Antibody variants against a bacterial aspartyl protease

The binder covered a patch of this bacterial aspartyl protease made of short strands and neighbouring loops, where small polar and hydrophobic side chains lay among several acidic ones. The binder was an antibody Fv with a heavy chain (HC) and a light chain (LC). All structures and binding outcomes here were computed rather than measured.

Target sequence: MDVRGTVSRRDGRGKAIRVRFLVDTGAVYSVLPRRVWHALGLRPERTAEFSLADGSSIGRGVSECRFTLAGMTATSPVVLGEADEGPLLGAVTLETLGLMVNPLNRKVYPMRLTLGALPA

Starting design: VH: QVQLVQSGAEVKKPGASVKVSCKASGYTFTSNNIHWVRQAPGQGLEWMGYINANNGKTKYAQNFQDRVTMTRDTSISTAYMELSRLRSDDTAVYYCARLLILSGRFTGFAYWGQGTTVTVSS VL: DIVMSQSPSSLSASVGDRVTITCKSSQSLYHSKYGKDLLAWYQQKPGKSPKLLIYWASSLQSGVPDRFSGSGSGTDFTLTISSLQPEDFATYYCQQLPGPITFGQGTKLEIK

The two are predicted to dock like this:
């Protein structure tokens, strides 16, 4: 399932870059391909270590950028992907934008908020 | 495009050592592990271990623990596998391989070197 | 270590046939944090490096034709080729990832 959006620097410099994200609700952080985060001039603000299922670990740079998709804009953490890692839209970015995934038509929608009551 | 390019074929006598190189390109070498897998003629695939390219930590398969040494040189993006006290049954093709990582989760070995044939004969 | 057993050891089939290869593990390959069975399938042609076909038991690797599919969970897994093509002559391996990595012994597919 793909969704189109743009990414831009949080400081407002430079141009927004259009990206076709693969939505991966099993991922915590969104990932930008190397070409995209290089073009934005992002630099790692920290390194996160990821434990893998075989007990080994890898490190990845983490930065932040602005995401605009489905009419919503927010700053979200993003993993600075390797050359072979494609653009992924993860759970933290979806929640930060207030979006949810509809599995029936494979589109993202604004979250519906309910105060104090369950829908019928 | 990720590439792993290995050193050329080797012929060794029993009791000697062999050191196979694996030069990586197309990604940041220190951000992934390099695994080594061998295949004897007519046989299946046998995992030997990995090295963390960033910090140099290794994990070896039990069968190789006392004879294998894996190292790397980050300045030239190259991993090495050295197997000592060679026997005739170490005759095999030796591969380096790298996992594909998808959103912090590994999937499988999407990238392999071309293989290095090591022949151990008297 | 987790033992991986494939069957059959070899088979012959014609172009257009549906082919299945099975793989059994000595322990469950389900990884709760990933929510996936950590099982991969590879194709290897003579003189070539293995090629990743399937990961997480059923996810198709990029660039792999959709006639290849993986199914199964826990300890029992199946690779299916829905319509065999001449280029599918190869040996196929399953592999587990949660423990020290082990491969099945391989299944040689010969095309009649």
């Amino acid at each position: 399932m793909d969704v189109r959006g743009t990414v831009s620097r949080r400081d407002g410099r430079g141009k927004a870059i259009r990206v076709r994200f693969l939505v991966d609700t099993g991922a915590v952080y969104s990932v930008l391909p190397r070409r995209v985060w290089h073009a934005l001039g992002l630099r790692p603000e920290r390194t996160a270590e990821f434990s893998l299922a075989d007990g080994s670990s890898i490190g990845r740079g983490v930065s932040e950028c602005r995401f605009t998709l489905a009419g919503m804009t927010a700053t979200s953490p993003v993993v600075l992907g390797e050359a072979d890692e494609g653009p992924l839209l993860g759970a933290v970015t979806l929640e930060t934008l207030g979006l949810m995934v509809n599995p029936l038509n494979r589109k993202v929608y604004p979250m519906r908020l309910t105060l104090g009551a369950l829908p019928a | 495009q990720v590439q792993l390019v290995q050193s050329g074929a080797e012929v060794k006598k029993p009791g000697a050592s062999v050191k196979v190189s694996c030069k990586a390109s197309g990604y940041t070498f220190t951000s992934n592990n390099i695994h080594w897998v061998r295949q004897a003629p007519g046989q299946g695939l046998e995992w030997m271990g990995y090295i963390n390219a960033n910090n140099g930590k290794t994990k070896y398969a039990q069968n190789f623990q006392d004879r294998v040494t894996m190292t790397r040189d980050t300045s030239i993006s190259t991993a090495y596998m050295e197997l000592s006290r060679l026997r005739s049954d170490d005759t095999a093709v030796y591969y380096c391989a790298r996992l594909l990582i998808l959103s912090g989760r590994f999937t499988g070995f999407a990238y392999w070197g071309q293989g290095t044939t090591v022949t151990v004969s008297s | 270590d987790i033992v991986m057993s494939q069957s059959p050891s070899s088979l012959s089939a014609s172009v257009g046939d549906r082919v299945t290869i099975t793989c059994k593990s000595s322990q469950s390959l389900y990884h709760s944090k990933y929510g996936k069975d950590l099982l991969a399938w590879y194709q290897q042609k003579p003189g070539k490096s293995p090629k990743l076909l399937i990961y997480w038991a059923s996810s198709l690797q990029s660039g792999v034709p959709d006639r290849f599919s993986g199914s199964g969970s826990g300890t029992d897994f199946t690779l299916t080729i829905s319509s065999l093509q001449p280029e599918d002559f190869a040996t196929y391996y399953c592999q587990q990832l949660p423990g020290p990595i082990t491969f099945g012994q391989g299944t040689k597919l010969e095309i009649k």

Numbering runs sequentially along each chain, without an antibody scheme. Binder residues are marked HC or LC, and unmarked residues belong to the target. Each trial was built on and compared with the baseline, the best design up to that point.

1. HC S31T, Y50W and R105D changed residues that had, respectively, hydrogen-bonded to Arg60 and Glu82, rested against Ser56, and formed a salt bridge with Asp24. With all three present, the binder's hold was predicted to stay about the same, and the baseline stood. HC Thr31 added packing on Glu82 and HC Trp50 still covered Ser56, but HC Asp105 put a negative charge beside Asp24. Either the salt bridge mattered little here or gains elsewhere offset its loss.

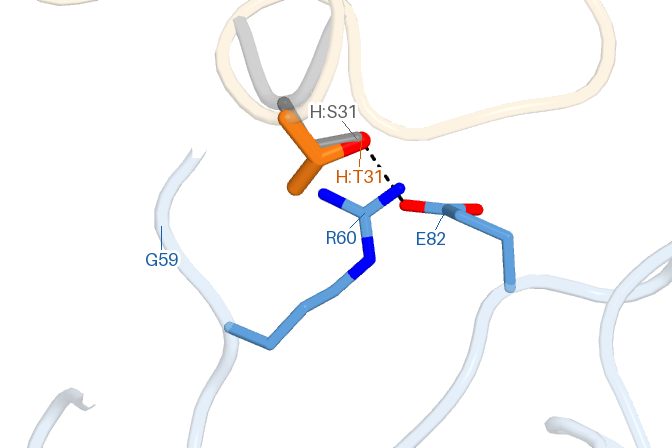
HC S31T is shown near Arg60 and Glu82, with the old side chain gray, the new one orange and target residues blue. Here and below, any dashes link polar atoms that lie close in one sampled model; only those that persist from model to model count as bonds in the text.

2. HC L100K replaced a leucine lying against Asp84, and HC F106Y a phenylalanine against Leu52 and Asp54. The variant performed on par with the baseline in the prediction and was not kept. The tyrosine preserved the ring's contacts, while the lysine only grazed Asp84, so the opposite charges apparently never paired.

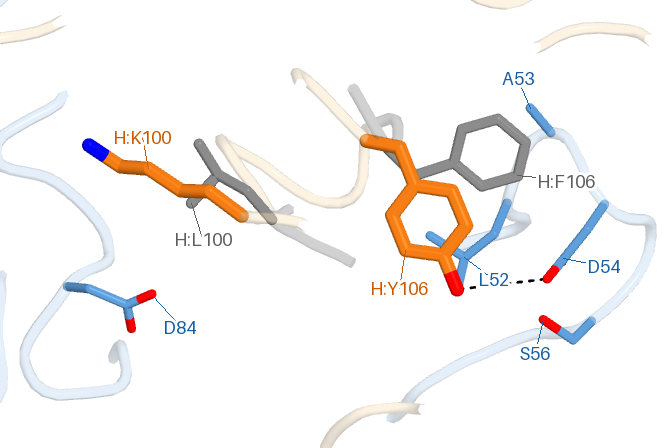
HC F106Y and L100K are shown with Leu52, Asp54 and Asp84.

3. HC S31N altered the serine bonded to Arg60 and Glu82, and HC R98K the arginine paired with Asp84. These changes left predicted binding essentially unaltered and were set aside. HC Lys98 lost the salt bridge, and HC Asn31 kept only its backbone bond to Arg60. New hydrogen bonds, including one from HC Asn32 to Glu82, may have compensated.

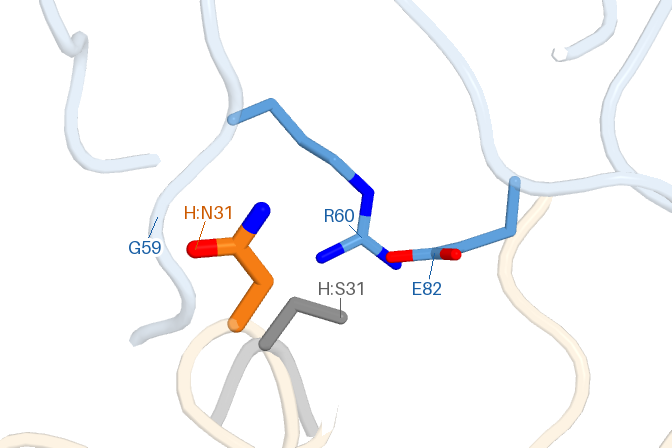
HC S31N is shown beside Gly59, Arg60 and Glu82.

4. HC S103T enlarged a serine that skimmed Asp24, Ala27, Val31 and Leu88, while LC Y34A removed a ring from Ala53. The variant was predicted to bind less strongly than the baseline and was dropped. No reliable complex emerged, so crowding by the threonine or lost ring packing remained guesses.

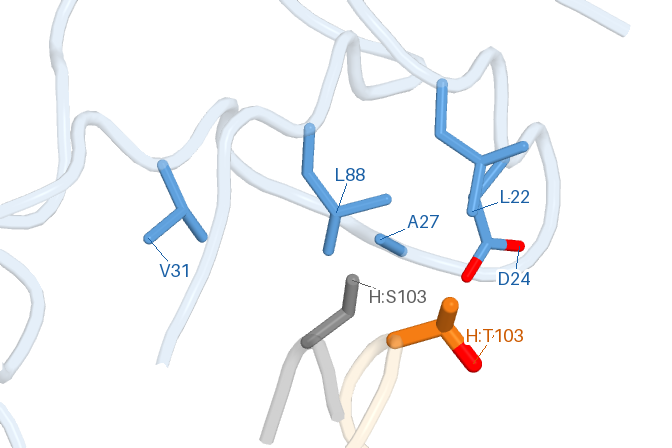
HC S103T is shown among Asp24, Ala27, Val31 and Leu88.

5. HC Y27A and Y50A trimmed two tyrosines, the first lightly touching Arg34 and Glu82, the second resting on Ser56. With both changes present, the binder's hold was expected to loosen, and the baseline stayed. The binding arrangement was uncertain, though the rings may have supported the binder's loops.

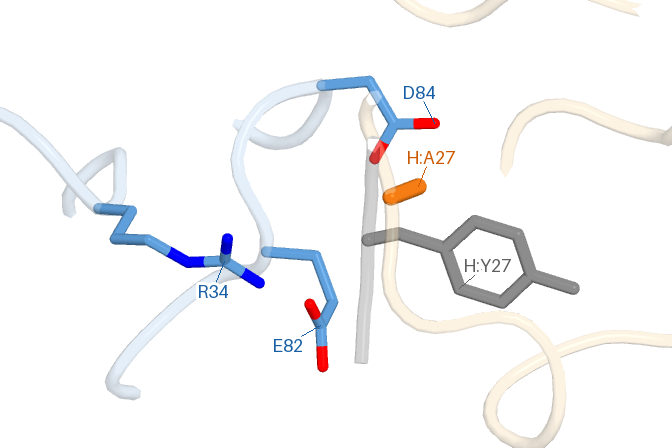
HC Y27A is shown with Arg34, Glu82 and Asp84.

6. HC Y50R, HC L100N and LC Y34L replaced side chains lying against Ser56, Asp84 and Ala53, respectively. In the prediction, this variant performed worse than the baseline and was discarded. Its placement on the target was too doubtful to reveal which change was responsible.

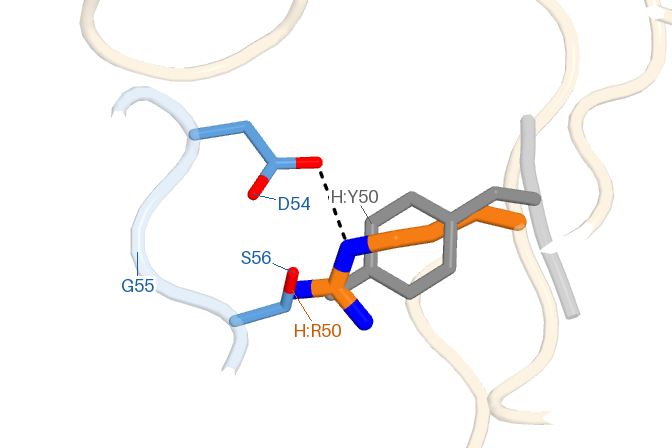
HC Y50R is shown near Asp54, Gly55 and Ser56.

7. HC N52Q lengthened a residue just reaching Ser57, and LC P98W replaced a proline brushing Ala53 and Asp54. The pair produced about the same computed binding and was not retained. HC Gln52 hydrogen-bonded to Ser57, but LC Trp98 found no lasting contact. Losses at Arg60 and between HC Ile101 and Ile58 perhaps cancelled the gain.

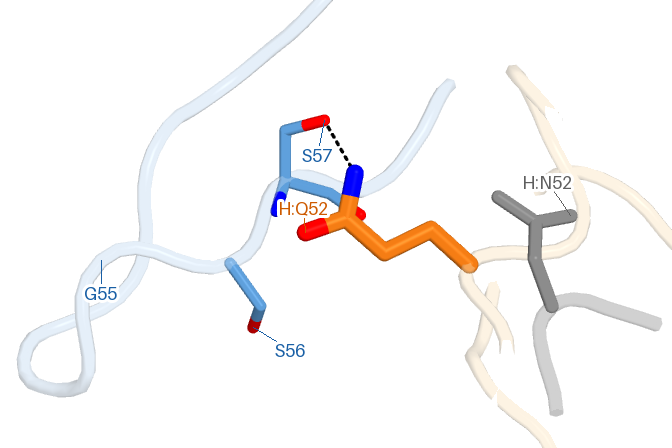
HC N52Q is shown alongside Gly55, Ser56 and Ser57.

8. HC Y27D changed the tyrosine near Arg34 and Glu82, and HC T28D a threonine hydrogen-bonded to Glu82. The variant was modelled as binding less strongly than the baseline, which stood. There was no trustworthy structure, but repulsion between the new carboxylates and Glu82 was a plausible cause.

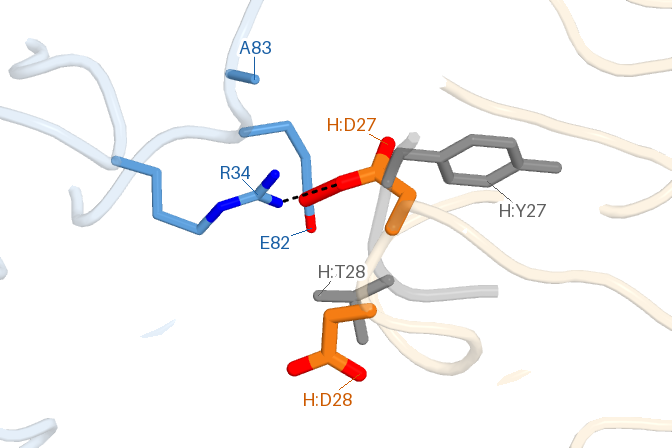
HC Y27D and T28D are shown with Arg34, Glu82 and Ala83.

9. HC F106E replaced the ring against Leu52 and Asp54, and LC P98F the proline at the edge of Ala53 and Asp54. With both present, the binder's hold was predicted to tighten greatly, and this became the baseline. HC Glu106 still leaned on Leu52 and gained a hydrogen bond to the Ala53 backbone, while LC Phe98 made only glancing contact. Glutamate can pack with its stem while its tip accepts a bond from a backbone amide, which may explain the gain, although neither change was tested alone.

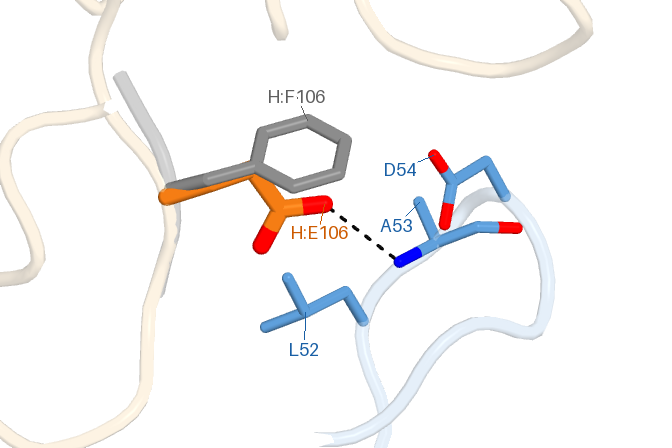
HC F106E is shown with Leu52, Ala53 and Asp54.

10. HC Y27R, HC Y50P and LC F98Y changed rings that now lay against Glu82, against Ser56, and loosely by Ala53 and Asp54. The variant's predicted performance fell below the baseline, and it was dropped. HC Arg27 and LC Tyr98 held no steady contact, HC Pro50 left Ser56, and the salt bridge to Asp84 disappeared. These scattered losses probably added up.

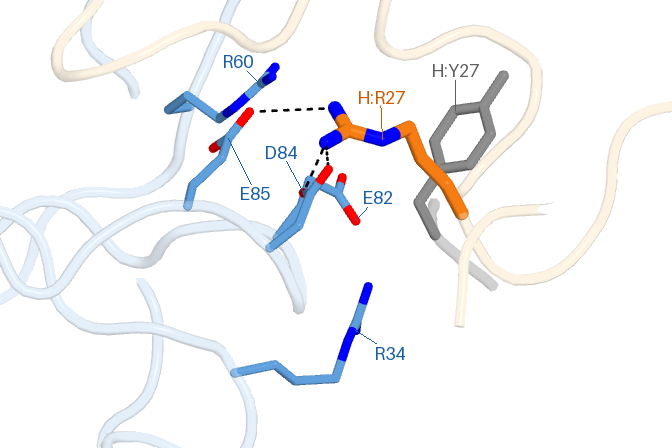
HC Y27R is shown with Arg34, Glu82 and Asp84.

11. HC I101N replaced an isoleucine against Ile58, and LC L97N a leucine grazing Ala53 and Asp54. What they produced was much weaker predicted binding, so neither was kept. HC Asn101 still met Ile58, but a polar amide probably suited that hydrophobic neighbour poorly. The LC change may also have contributed.

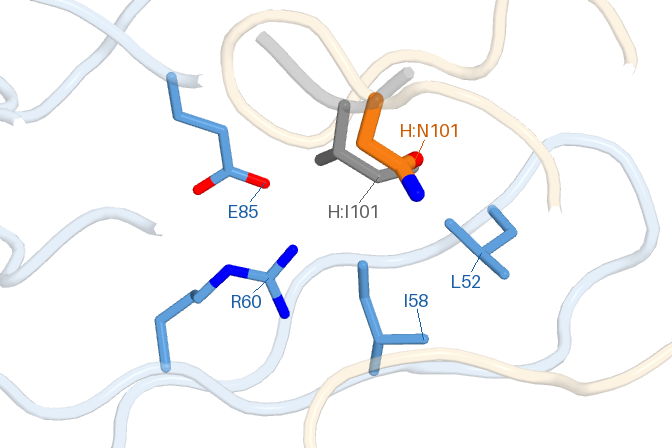
HC I101N is shown near Leu52, Ile58 and Arg60.

12. HC Y50L replaced the ring on Ser56, and LC G99L added a side chain to a glycine barely reaching Asp54. The variant was computed to bind less strongly than the baseline and was set aside. LC Leu99 pressed against Asp54 and Ser56, while HC Leu50 scarcely reached Ser56 and HC Ile101 lost its packing on Ile58. Leucine against polar residues was probably a poor exchange.

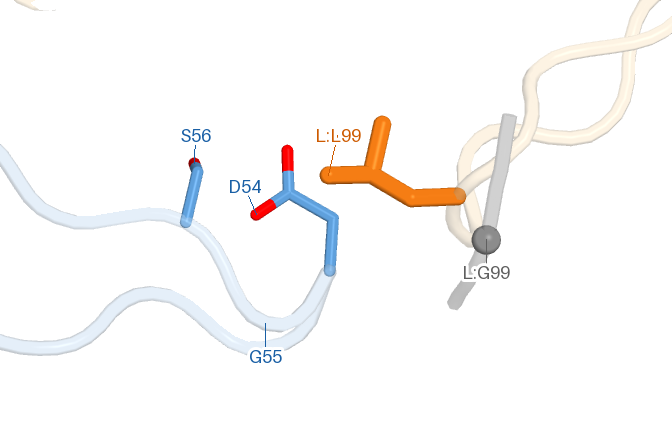
LC G99L is shown beside Asp54, Gly55 and Ser56.

13. HC G26L changed a glycine at the fringe of Arg34 and Ala83, and HC L100Y the leucine on Asp84. With both present, the hold was predicted to tighten, giving a new baseline. The changed positions kept much the same contacts, but HC Leu102 settled against Leu88 and LC Phe98 against Ala53. The benefit may therefore have been indirect.

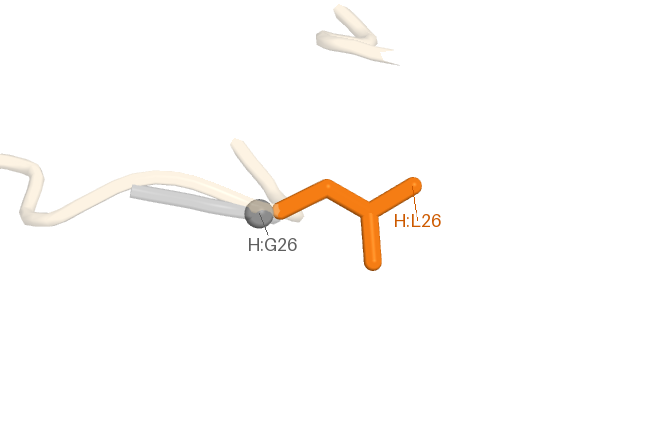
HC G26L is shown with no target residue close enough to be drawn.

14. HC I101T altered the isoleucine on Ile58, and HC E106F removed the glutamate contacting Leu52 and the Ala53 backbone. The variant performed far worse than the baseline in the prediction and was discarded. HC Thr101 still touched Ile58, and HC Phe106 spread over Leu52, Ser57 and Ile58 without the backbone bond. Broader packing apparently could not make up for losing that bond, the isoleucine, or both.

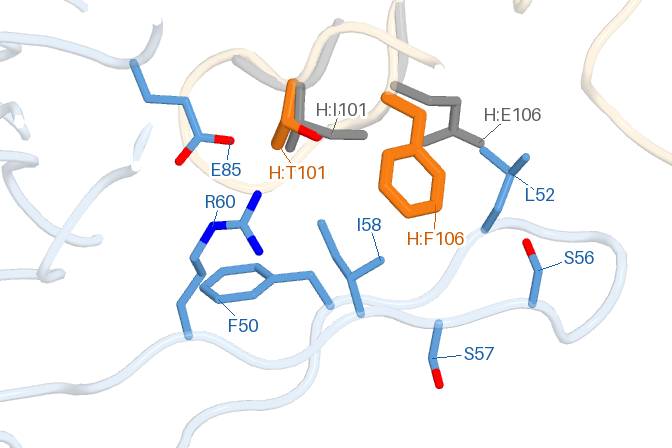
HC E106F and I101T are shown with Leu52, Ser57 and Ile58.

15. HC Y100L restored leucine where tyrosine had met Asp84, HC S103G removed a serine now bonded to the Tyr29 backbone, and LC I101Y replaced a residue with no stable contact. Together they produced tighter predicted binding and were carried forward. LC Tyr101 packed against Asp54 and hydrogen-bonded to it, HC Leu100 stayed on Asp84, and HC Gly103 touched the target only lightly. The tyrosine's reach and hydroxyl offered the likeliest explanation, though glycine may have helped HC Arg105 settle onto Gly26.

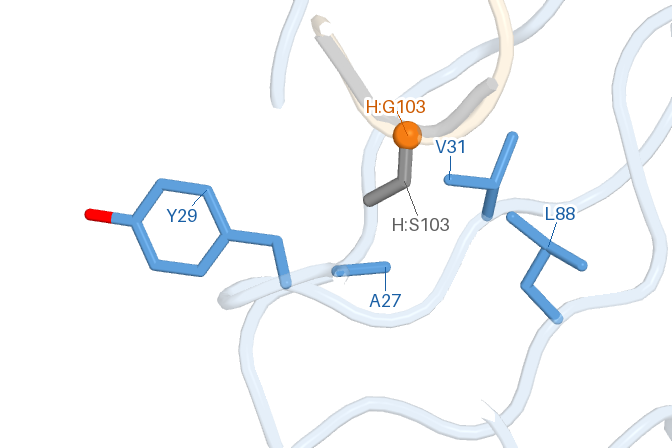
HC S103G is shown among Ala27, Tyr29, Val31 and Leu88.

16. HC R105Q replaced the arginine that paired with Asp24 and lay along Gly26 and Ala27, while LC F98V removed the ring on Ala53. The variant was predicted to bind far less strongly than the baseline and was rejected. Both new side chains barely reached the target. Since trial 1 had tolerated losing this arginine, either the ring mattered more or the arginine had grown important with its added packing.

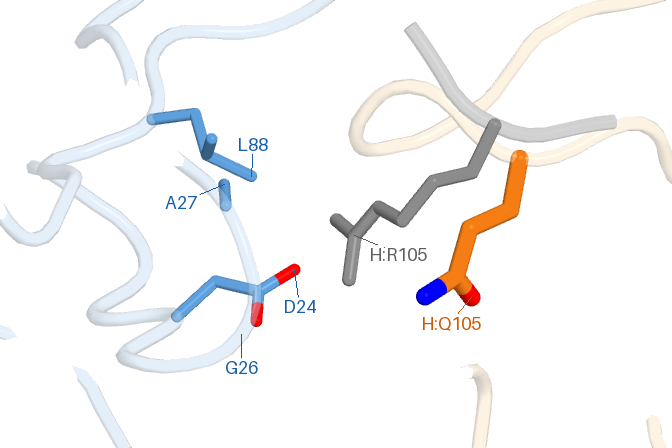
HC R105Q is shown with Asp24, Gly26 and Ala27.

The best design came from trial 15 and was predicted to bind far better than the start. It carried HC G26L, S103G and F106E, with LC P98F and I101Y.

Final design: VH: QVQLVQSGAEVKKPGASVKVSCKASLYTFTSNNIHWVRQAPGQGLEWMGYINANNGKTKYAQNFQDRVTMTRDTSISTAYMELSRLRSDDTAVYYCARLLILGGRETGFAYWGQGTTVTVSS VL: DIVMSQSPSSLSASVGDRVTITCKSSQSLYHSKYGKDLLAWYQQKPGKSPKLLIYWASSLQSGVPDRFSGSGSGTDFTLTISSLQPEDFATYYCQQLFGPYTFGQGTKLEIK

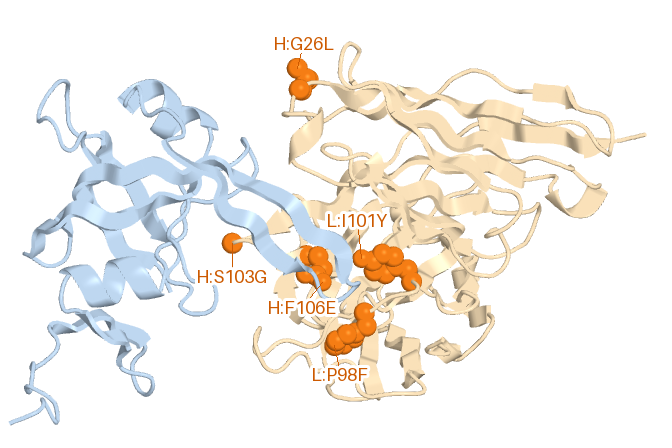
The final complex is shown with the target pale blue, the binder pale orange and side chains that differ from the start as orange spheres.

Overall, the predictions favored a binder that gripped the stretch from Leu52 to Ile58 with both packing and hydrogen bonds. That meant glutamate at HC 106 for Leu52 and the Ala53 backbone, phenylalanine at LC 98 for Ala53, tyrosine at LC 101 for Asp54, an aromatic ring at HC 50 for Ser56, and hydrophobic isoleucine at HC 101 for Ile58. Around this core, HC Arg105 paired with Asp24, HC Arg98 and HC Tyr111 engaged Asp84, and small hydroxyl side chains at HC 28 and 31 bonded to Glu82.

The predictions disfavored variants with polar residues at HC 101, non-aromatic residues at HC 50, acids near Glu82, or shorter side chains at both HC 105 and LC 98. Because every trial combined changes, each single-position preference remained an inference.